A phenylalanine on one of the target's helices lies at the heart of this site, with a glutamate beside it and a strand and a loop nearby. The target is a glutaredoxin domain-containing protein from Bdelloidea, possibly a single domain of it, and the binder is a nanobody. Nothing here is measured: structures and binding effects are all computational predictions.

Target: MSGSTKNFVNNKVSARRIMVFGKSKDPDSHQVKQILEQYLLPKDSYEWIDIETRQDCKQMENYFRTLCFTDRRQTPYIFIDQLYFGSLFELNLSHKDGSLKNVLLK

Starting binder: DVQLVESGGGLVQAGGSLRLSCAASGFTFSDYIMYWGRQAPGKGREWVSGITRSGDFAAYASSVKGRFTISRDNAKNTLYLQMNNLKPEDTALYYCVKNRYEGGVLGYSLRGFGYWGQGTQVTVSS

The predicted pose of the binder on its target:
């Protein structure tokens, strides 16, 4: 895993309160993006990055697996407050519960 | 202290049914989204199902949808998983998981996402 890929991910996760790494052709990534857009998040607190066309996409996903500690990881990768939050499953359940706004808008 | 105690596992033949229970204490159960997770031998942990605080919405992994039903009884502080039409690939250690992002001890793993019980073993024989 290249040091520049690790540094890029770490810097993004540290710079944005809500950081999402997704793929443009992934339906789950699209759905997460649509859910988050409903919350009108401040521009300086939220960033969505498409990793699909990056030359280091595979290296980046390998790094995510070390951060998430699971071999069943798939896009999108959602980080909140520098910690792995989850993917579509976790986000949508919190959204349907009504508790996601408290996580996103503190 | 948060405690999650799973029960109801056992050995069952393929096509059979089991009902898992999770007794919760040490927190206000009704304030938390709850999950079932599992870990099969030699595999990573995966989500099985999750349920909203009120119980009005439930989500399922595709591998169990239509066969498993999550439910909760907030008056009894208990989470349930009804497992029907069990298959050998359902063999795993099943965990009850308390999930509220802002309330947990956090890391970059499922353990950092919430609190996990010790699990109950489900073994499905062919």
């Amino acid at each position: 895993m290249s040091g520049s890929t690790k540094n890029f991910v770490n810097n993004k996760v540290s710079a944005r309160r809500i950081m999402v790494f997704g793929k443009s052709k992934d339906p789950d990534s699209h759905q997460v993006k649509q859910i988050l857009e409903q919350y009108l998040l401040p521009k300086d607190s939220y960033e969505w990055i498409d990793i699909e066309t990056r030359q280091d996409c595979k290296q980046m996903e390998n790094y995510f697996r070390t951060l998430c500690f699971t071999d069943r990881r798939q896009t999108p990768y959602i980080f909140i407050d520098q910690l792995y939050f989850g993917s579509l499953f976790e986000l949508n359940l919190s959204h349907k519960d009504g508790s996601l706004k408290n996580v996103l808008l503190k | 202290d948060v405690q999650l105690v799973e029960s109801g596992g056992g050995l069952v033949q393929a096509g059979g049914s089991l009902r898992l229970s999770c007794a919760a204490s040490g927190f206000t159960f009704s304030d938390y989204i709850m999950y079932w997770g599992r870990q099969a031998p030699g595999k990573g942990r995966e989500w099985v199902s999750g349920i909203t605080r009120s119980g009005d919405f439930a989500a399922y992994a595709s591998s169990v949808k239509g066969r498993f039903t999550i439910s909760r009884d907030n008056a009894k502080n208990t989470l349930y998983l009804q497992m029907n039409n069990l298959k050998p690939e359902d063999t795993a250690l099943y965990y009850c998981v308390k999930n509220r992002y802002e309330g947990g001890v956090l890391g970059y793993s499922l353990r950092g996402f919430g609190y996990w019980g010790q699990g109950t073993q489900v073994t499905v024989s062919s």

Numbering is sequential along each chain, with no antibody scheme applied. At the start, binder Y35, W47 and A59 surround that phenylalanine, target F89, while binder R53 forms a salt bridge with target D97. Each candidate edits the parent, the best design so far, and is compared with it.

## Candidate 1

The edits are A59M in CDR2, and G107Y and Y108D in CDR3. A59 touches target F89, G107 grazes target L83, and Y108 lies against target L67 and L83. The modeled complex suggests that the set tightens binding, and it becomes the parent.

M59 reaches target N92 and L93 as well as F89. Y107 takes over the packing against target L83, while D108 meets target F69 and pairs backbones with target Y84. Larger side chains at 59 and 107 plausibly fill empty space, though no edit is isolated.

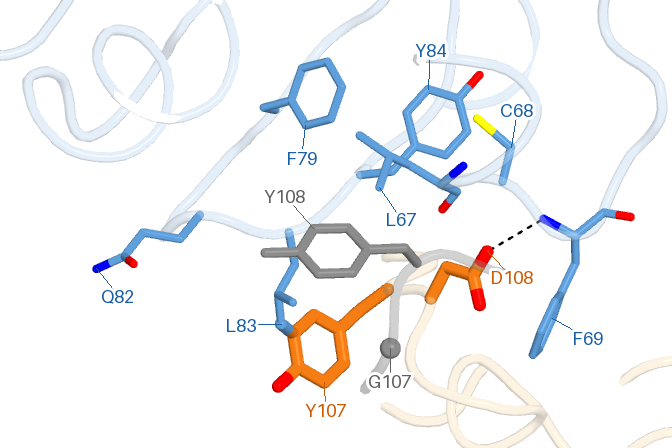
Y108D and G107Y near target L67, F69, L83 and Y84, with old side chains gray, new ones orange and target residues blue. The close-ups each come from a single predicted structure, whose polar contacts are dashed; the description keeps to bonds found in a majority of the models.

## Candidate 2

R111P replaces a CDR3 arginine that has no steady target contact. After this edit, the binder is predicted to hold on more tightly, and P111 is carried forward.

The proline makes no steady contact either. Elsewhere, binder Y101 settles against target F85 and V103, and binder G103 moves its backbone hydrogen bond from target S99 to N102. Proline restricts the backbone, so it may help by shaping the loop.

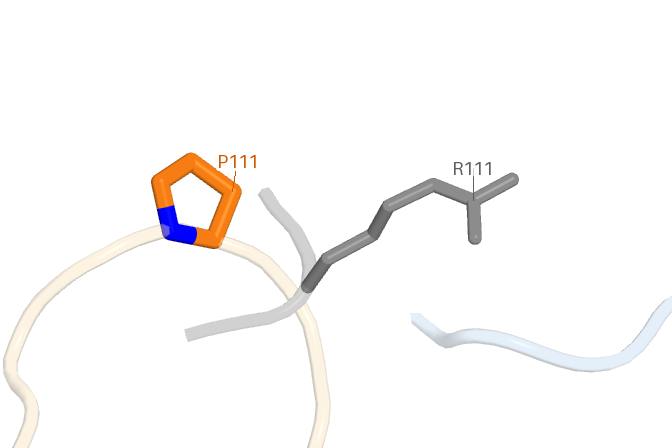
R111P, with the old binder overlaid on the new pose and no target residue near enough to draw.

## Candidate 3

Y35L in CDR1 joins V105P and L106I in CDR3. Y35 touches target F89, E90 and L93, V105 has no steady partner, and L106 brushes target L83. Together the edits tend to improve computed binding, and all enter the parent.

The pose shifts. L35 keeps only target F89, P105 nestles against target F85, S99 and V103, and I106 meets target E90 while its backbone bonds to target S94. Binder R45 gains a hydrogen bond to the backbone of target F69. A smaller residue at 35 and a stiffer CDR3 may together allow a closer fit.

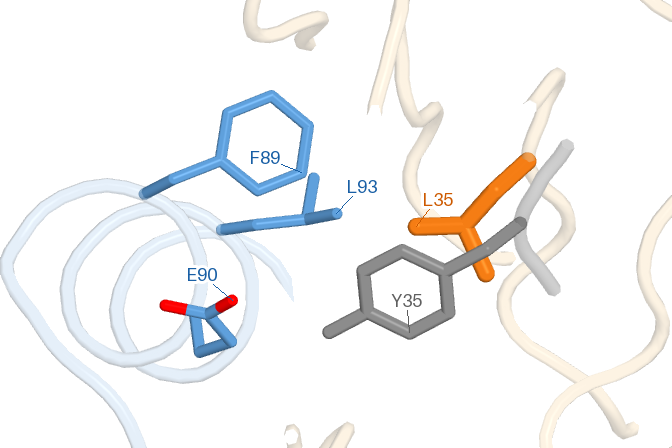
Y35L beside target F89, E90 and L93.

## Candidate 4

The edit is D108L. In the parent's pose, D108 pairs backbones with target F69 and F85, hydrogen-bonds to T70, lies against Y84 and forms a salt bridge with R72, all close to the like charge of E90. The model suggests that leucine loosens binding greatly, so the parent stands.

L108 retains only contact with target E90, and binder R45 loses its bonds to target F69 and D71. Leucine is close to aspartate in size but nonpolar, which points to polar interactions as the anchor here.

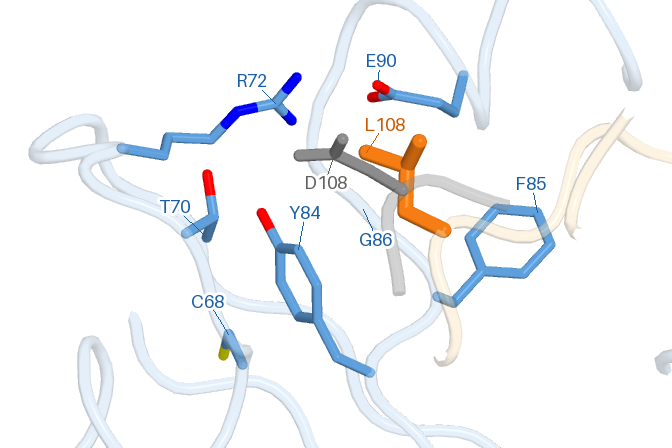
D108L among target T70, R72, Y84, F85 and E90.

## Candidate 5

This candidate combines F57Y, L110G and F113D. In CDR2, F57 rests on target N92 and K96. In CDR3, L110 covers target L67, C68 and F69, and F113 also touches F69. The edited binder is predicted to hold about as tightly as the parent, which is kept.

Y57 hydrogen-bonds to target N92, G110 only skims target F69, and D113 has no steady partner. The new bond may offset the lost packing, or that packing may matter little.

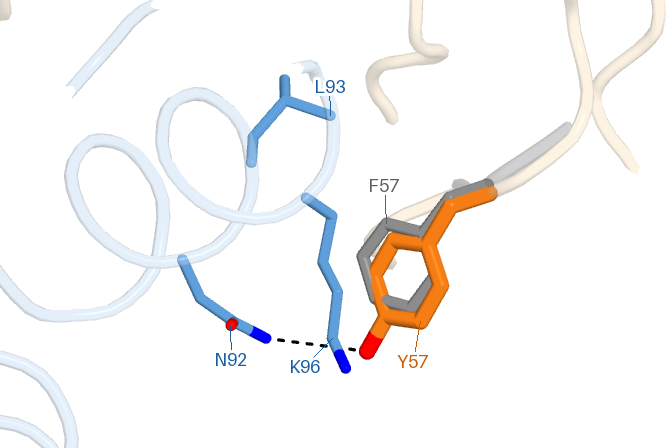
F57Y beside target N92, L93 and K96.

## Candidate 6

Consider Y107L, D108F and F113S. Y107 lies on target L83 and F85, D108 ties into target T70 and R72, and F113 touches target F69. The combination greatly worsens predicted binding and is dropped.

L107 keeps only target F85, and S113 loses contact. F108 leans on target T70 and Y84 without hydrogen bonds. Losing the aspartate's network is a likely contributor, as in candidate 4.

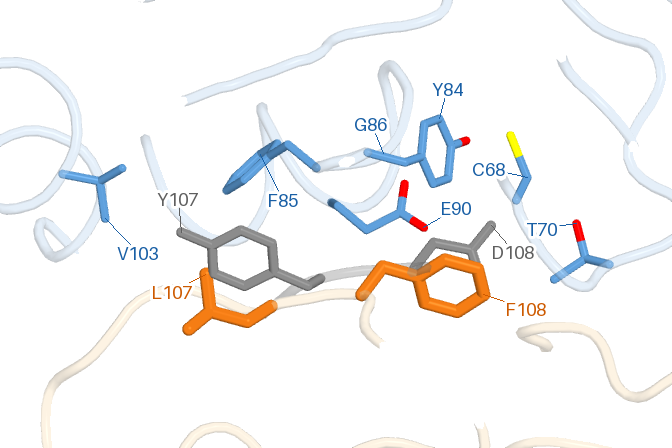
D108F and Y107L near target T70, Y84, F85 and E90.

## Candidate 7

G103T alters a CDR3 glycine whose backbone hydrogen-bonds to target N102. The modeled complex suggests looser binding, and the glycine stays.

T103 keeps that bond, but binder R45 loses its bond to target F69, and binder F113 slips off the same residue. The local contacts do not explain this, though a branched side chain may disturb a loop shape that glycine permits.

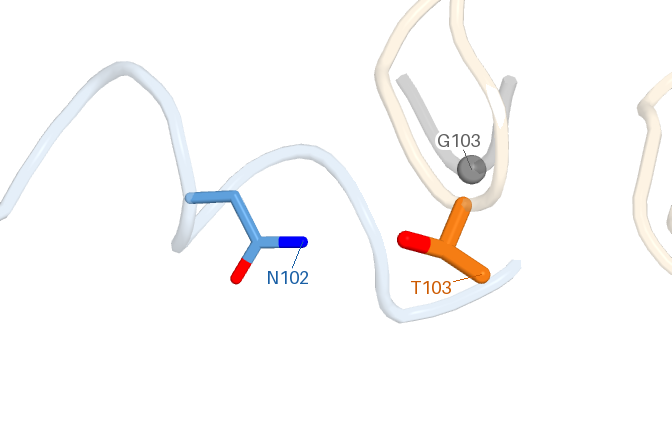
G103T beside target N102.

## Candidate 8

G104D, Y107F and D108N all fall in CDR3. The G104 backbone bonds to target S99, Y107 covers target L83 and F85, and D108 pairs with target R72. With these edits, the binder is expected to hold more loosely, so none is kept.

D104 merely grazes target S99, and F107 loses target L83. N108 preserves much of the hydrogen bonding, including to target T70, but cannot form the salt bridge. Any of these losses could contribute.

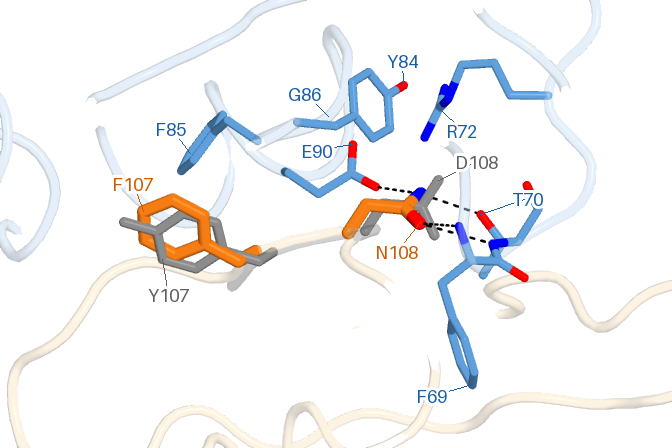
D108N and Y107F near target T70, R72, Y84, F85 and E90.

## Candidate 9

I51Y changes a CDR2 residue in faint contact with target L93. The edit tends to worsen computed binding and is set aside.

Y51 makes no better contact, while binder Y107 leaves target L83, and binder R45 and F113 lose interactions with target F69. The effect seems indirect, perhaps from fitting a bulky ring into the nanobody.

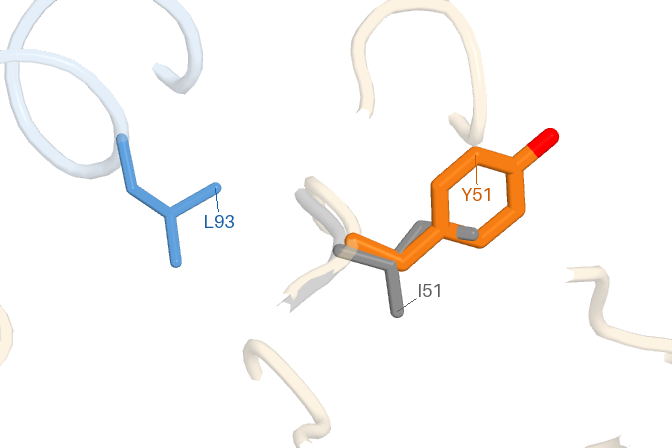
I51Y near target L93.

## Candidate 10

D108N now comes alone, at the aspartate that engages target T70 and R72. The model suggests that it loosens binding, and D108 stays.

N108 still bonds to the backbones of target F69 and F85 and gains a hydrogen bond to target E90, but its links to T70 and R72 disappear. The negative charge apparently earns its place despite the neighboring glutamate. Retained hydrogen bonds may explain why asparagine costs less than leucine.

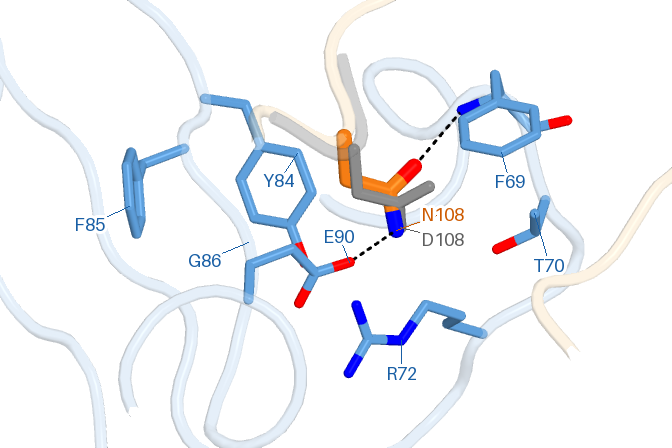
D108N among target F69, T70, R72, F85 and E90.

## Candidate 11

The edits are F57H, Y107L and D108Q. F57 touches target N92 and K96, Y107 touches target L83 and F85, and D108 bonds to both the target's loop and its strand. The resulting binder is predicted to hold far more loosely and is discarded.

H57 keeps only target K96, while L107 and Q108 just brush target F85 and Y84, respectively. Glutamine is polar, but may be too long for the aspartate's bonding geometry.

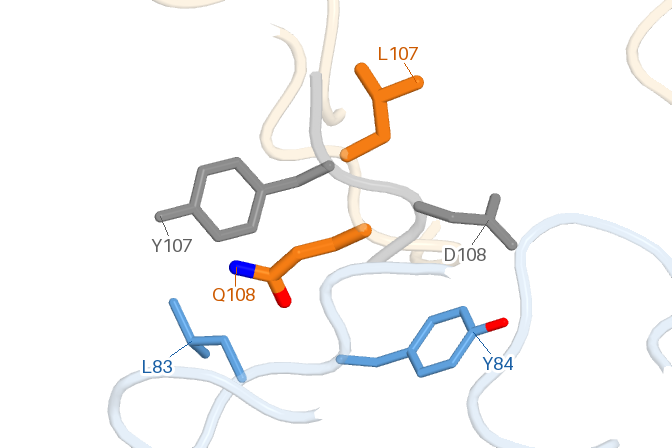
D108Q and Y107L near target L83 and Y84, with the old binder overlaid on the new pose.

## Candidate 12

Consider F57Y, G104P and L110I. F57 sits on target N92 and K96, the G104 backbone bonds to target S99, and L110 covers target L67 through F69. This set sharply worsens predicted binding, leaving the parent in place.

Y57 again bonds to target N92, but P104 and I110 make no steady contact. Since candidate 5 tolerates F57Y and a glycine at 110, suspicion falls on the proline, which restricts the backbone and lacks an amide hydrogen. It is not tested alone, however.

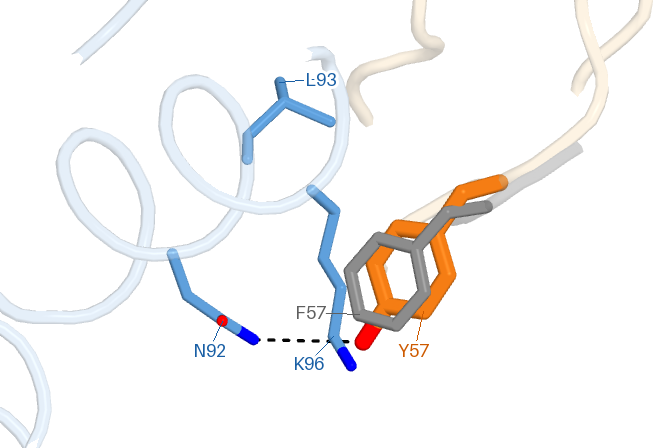
F57Y near target N92, L93 and K96.

## Candidate 13

D108T replaces the partner of target T70 and R72 with a small hydroxyl-bearing residue. The modeled complex suggests much looser binding, and the edit is dropped.

T108 touches only target E90, and binder R45 lets go of target F69 and D71. A short, branched, neutral side chain seemingly cannot stand in for the carboxylate.

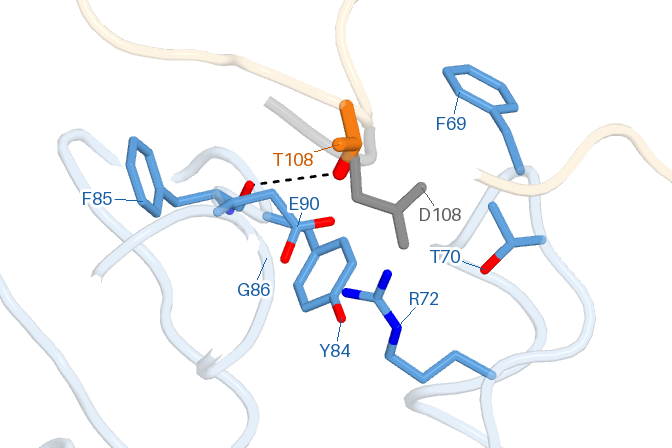
D108T among target F69, T70, R72, Y84 and E90.

## Candidate 14

T52N and F57W in CDR2 accompany I106L in CDR3. T52 touches target K96 and D97, F57 touches target N92 and K96, and I106 meets target E90 and S94. Afterward, the binder is predicted to hold far more loosely, so the parent remains.

The model cannot place this candidate reliably, leaving no contacts to interpret. Crowding around target K96 is only a guess.

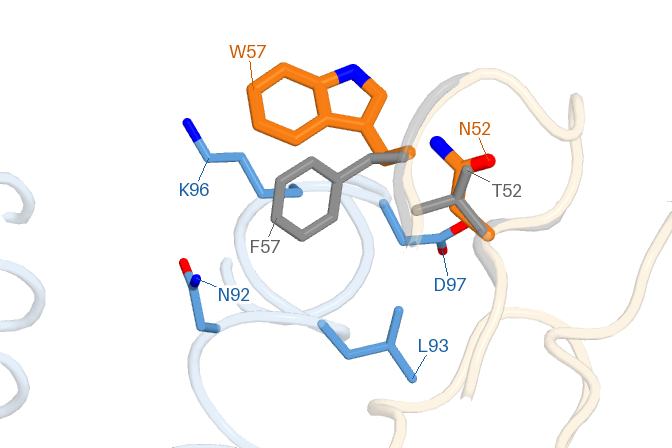
F57W and T52N near target N92, L93, K96 and D97, with the candidate overlaid on the parent's pose.

## Candidate 15

The edits are P105V, D108K and P111A. P105 fits against target F85, S99 and V103, D108 pairs with target R72, and P111 grazes target L83. The trio greatly worsens computed binding and is not kept.

No trustworthy pose emerges. Lysine would bring a positive charge toward target R72, and removing both prolines could slacken CDR3, but these effects cannot be separated.

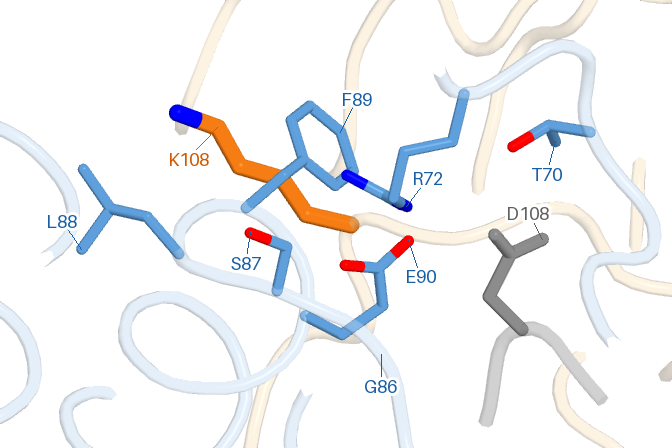
D108K near target T70, R72 and E90, with the candidate overlaid on the parent's pose.

## Candidate 16

I106L, Y107V and D108P alter consecutive residues, which contact target E90 and S94, L83 and F85, and T70 and R72, respectively. The model suggests that they loosen binding greatly, and the parent holds.

L106 preserves the isoleucine's contacts, but V107 has no steady partner and P108 touches only target E90. The damage probably lies at 107 and 108, where ring packing and backbone pairing vanish.

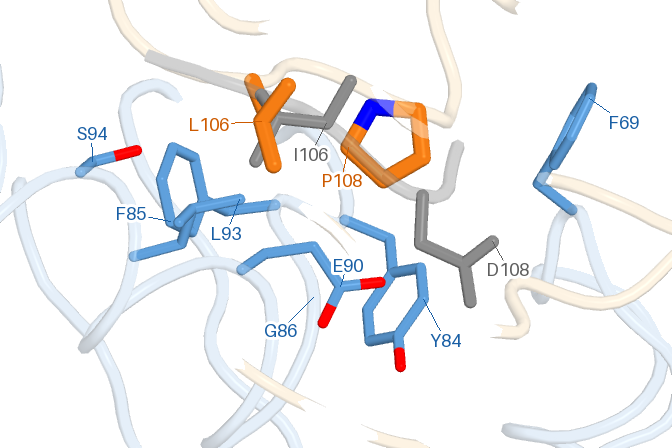
D108P and I106L near target F69, Y84, F85, E90 and S94.

## Candidate 17

This candidate carries L35G, P105N and F113I. L35 touches target F89, P105 sits against target F85, S99 and V103, and F113 meets target F69. With these edits, the binder is expected to hold far more loosely, and they are discarded.

Its position on the target is too uncertain to read. Removing nonpolar packing at both 35 and 105 is a plausible cause.

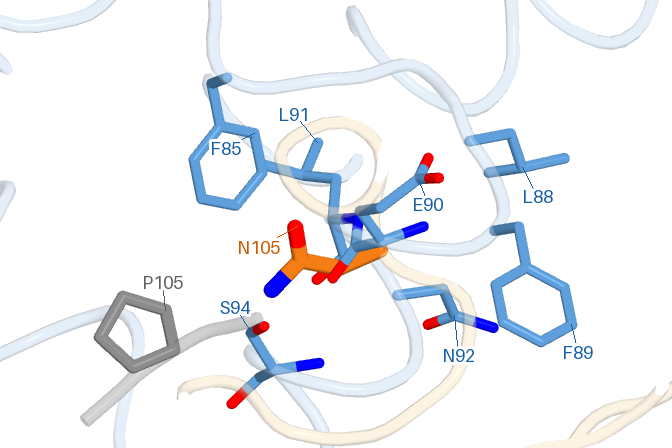
P105N near target F85, F89, E90 and S94, with the candidate overlaid on the parent's pose.

## Candidate 18

Consider D108W, which puts a large ring where aspartate bonds to target T70 and R72. It greatly worsens predicted binding, so D108 remains.

W108 spreads across target T70, R72, Y84 and E90 and keeps the backbone pairing with F85. However, the salt bridge and T70 bonds go, and binder R45 leaves target F69 and D71. Bulk appears unable to replace those polar links.

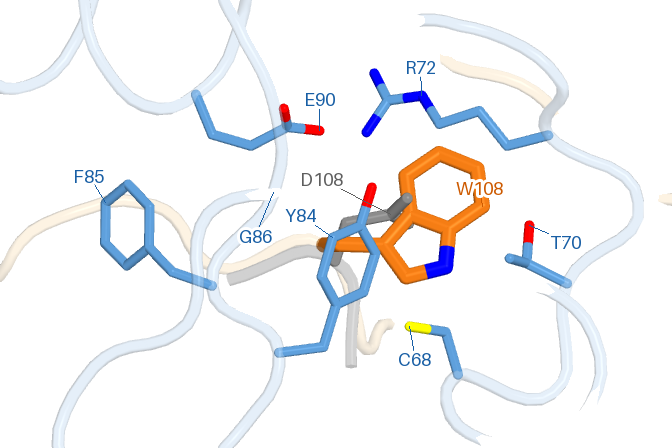
D108W among target T70, R72, Y84, F85 and E90.

## Candidate 19

The edits are I106L, D108Y and F113W. I106 contacts target E90 and S94, D108 engages target T70 and R72, and F113 touches target F69. The modeled complex suggests looser binding, and the parent is retained.

L106 adds target F89, while W113 loses contact. Y108 lies much as tryptophan does but hydrogen-bonds to target T70. That bond may soften the loss of the salt bridge, although the accompanying edits blur the comparison.

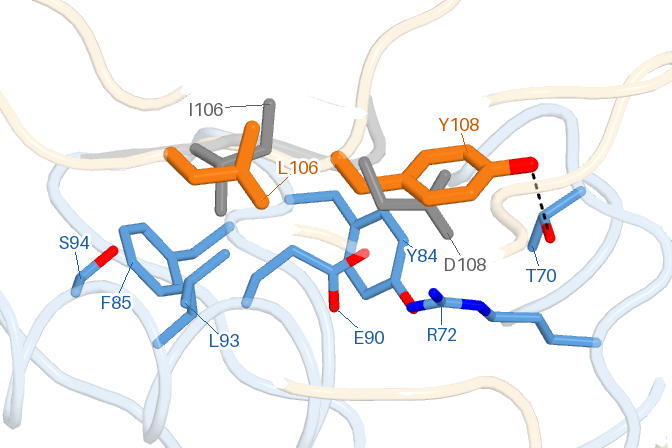
D108Y and I106L near target T70, R72, Y84, E90 and S94.

## What the target wants

The best design is candidate 3, predicted to bind far better than the start, with a confidently modeled interface. It carries Y35L, A59M, V105P, L106I, G107Y, Y108D and R111P.

Final binder: DVQLVESGGGLVQAGGSLRLSCAASGFTFSDYIMLWGRQAPGKGREWVSGITRSGDFAMYASSVKGRFTISRDNAKNTLYLQMNNLKPEDTALYYCVKNRYEGGPIYDSLPGFGYWGQGTQVTVSS

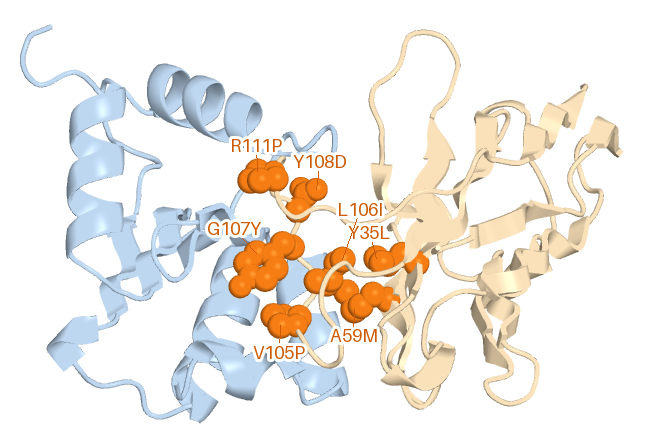
The final complex, with the target pale blue, the binder pale orange and side chains that differ from the start as orange spheres.

The predictions most clearly favor aspartate at binder position 108, bonding to target T70 and R72 while its backbone pairs with F69 and F85. Every replacement tried in this pose lowers predicted binding, even asparagine.

Around that anchor, they favor proline at 105 and tyrosine at 107 against target F85, isoleucine at 106, and nonpolar L35 and M59 against target F89, although these edits arrive in groups. Proline at 111 helps on its own, probably through loop shape. Binder R45 on the target's loop and R53 at target D97 add polar contacts that no edit tests. Positions 57, 110 and 113 tolerate one combined change.

The predictions argue against neutral, bulky or positive residues at 108, tyrosine at 51 and threonine at 103. Less certainly, they favor keeping glycine at 104 and both CDR3 prolines.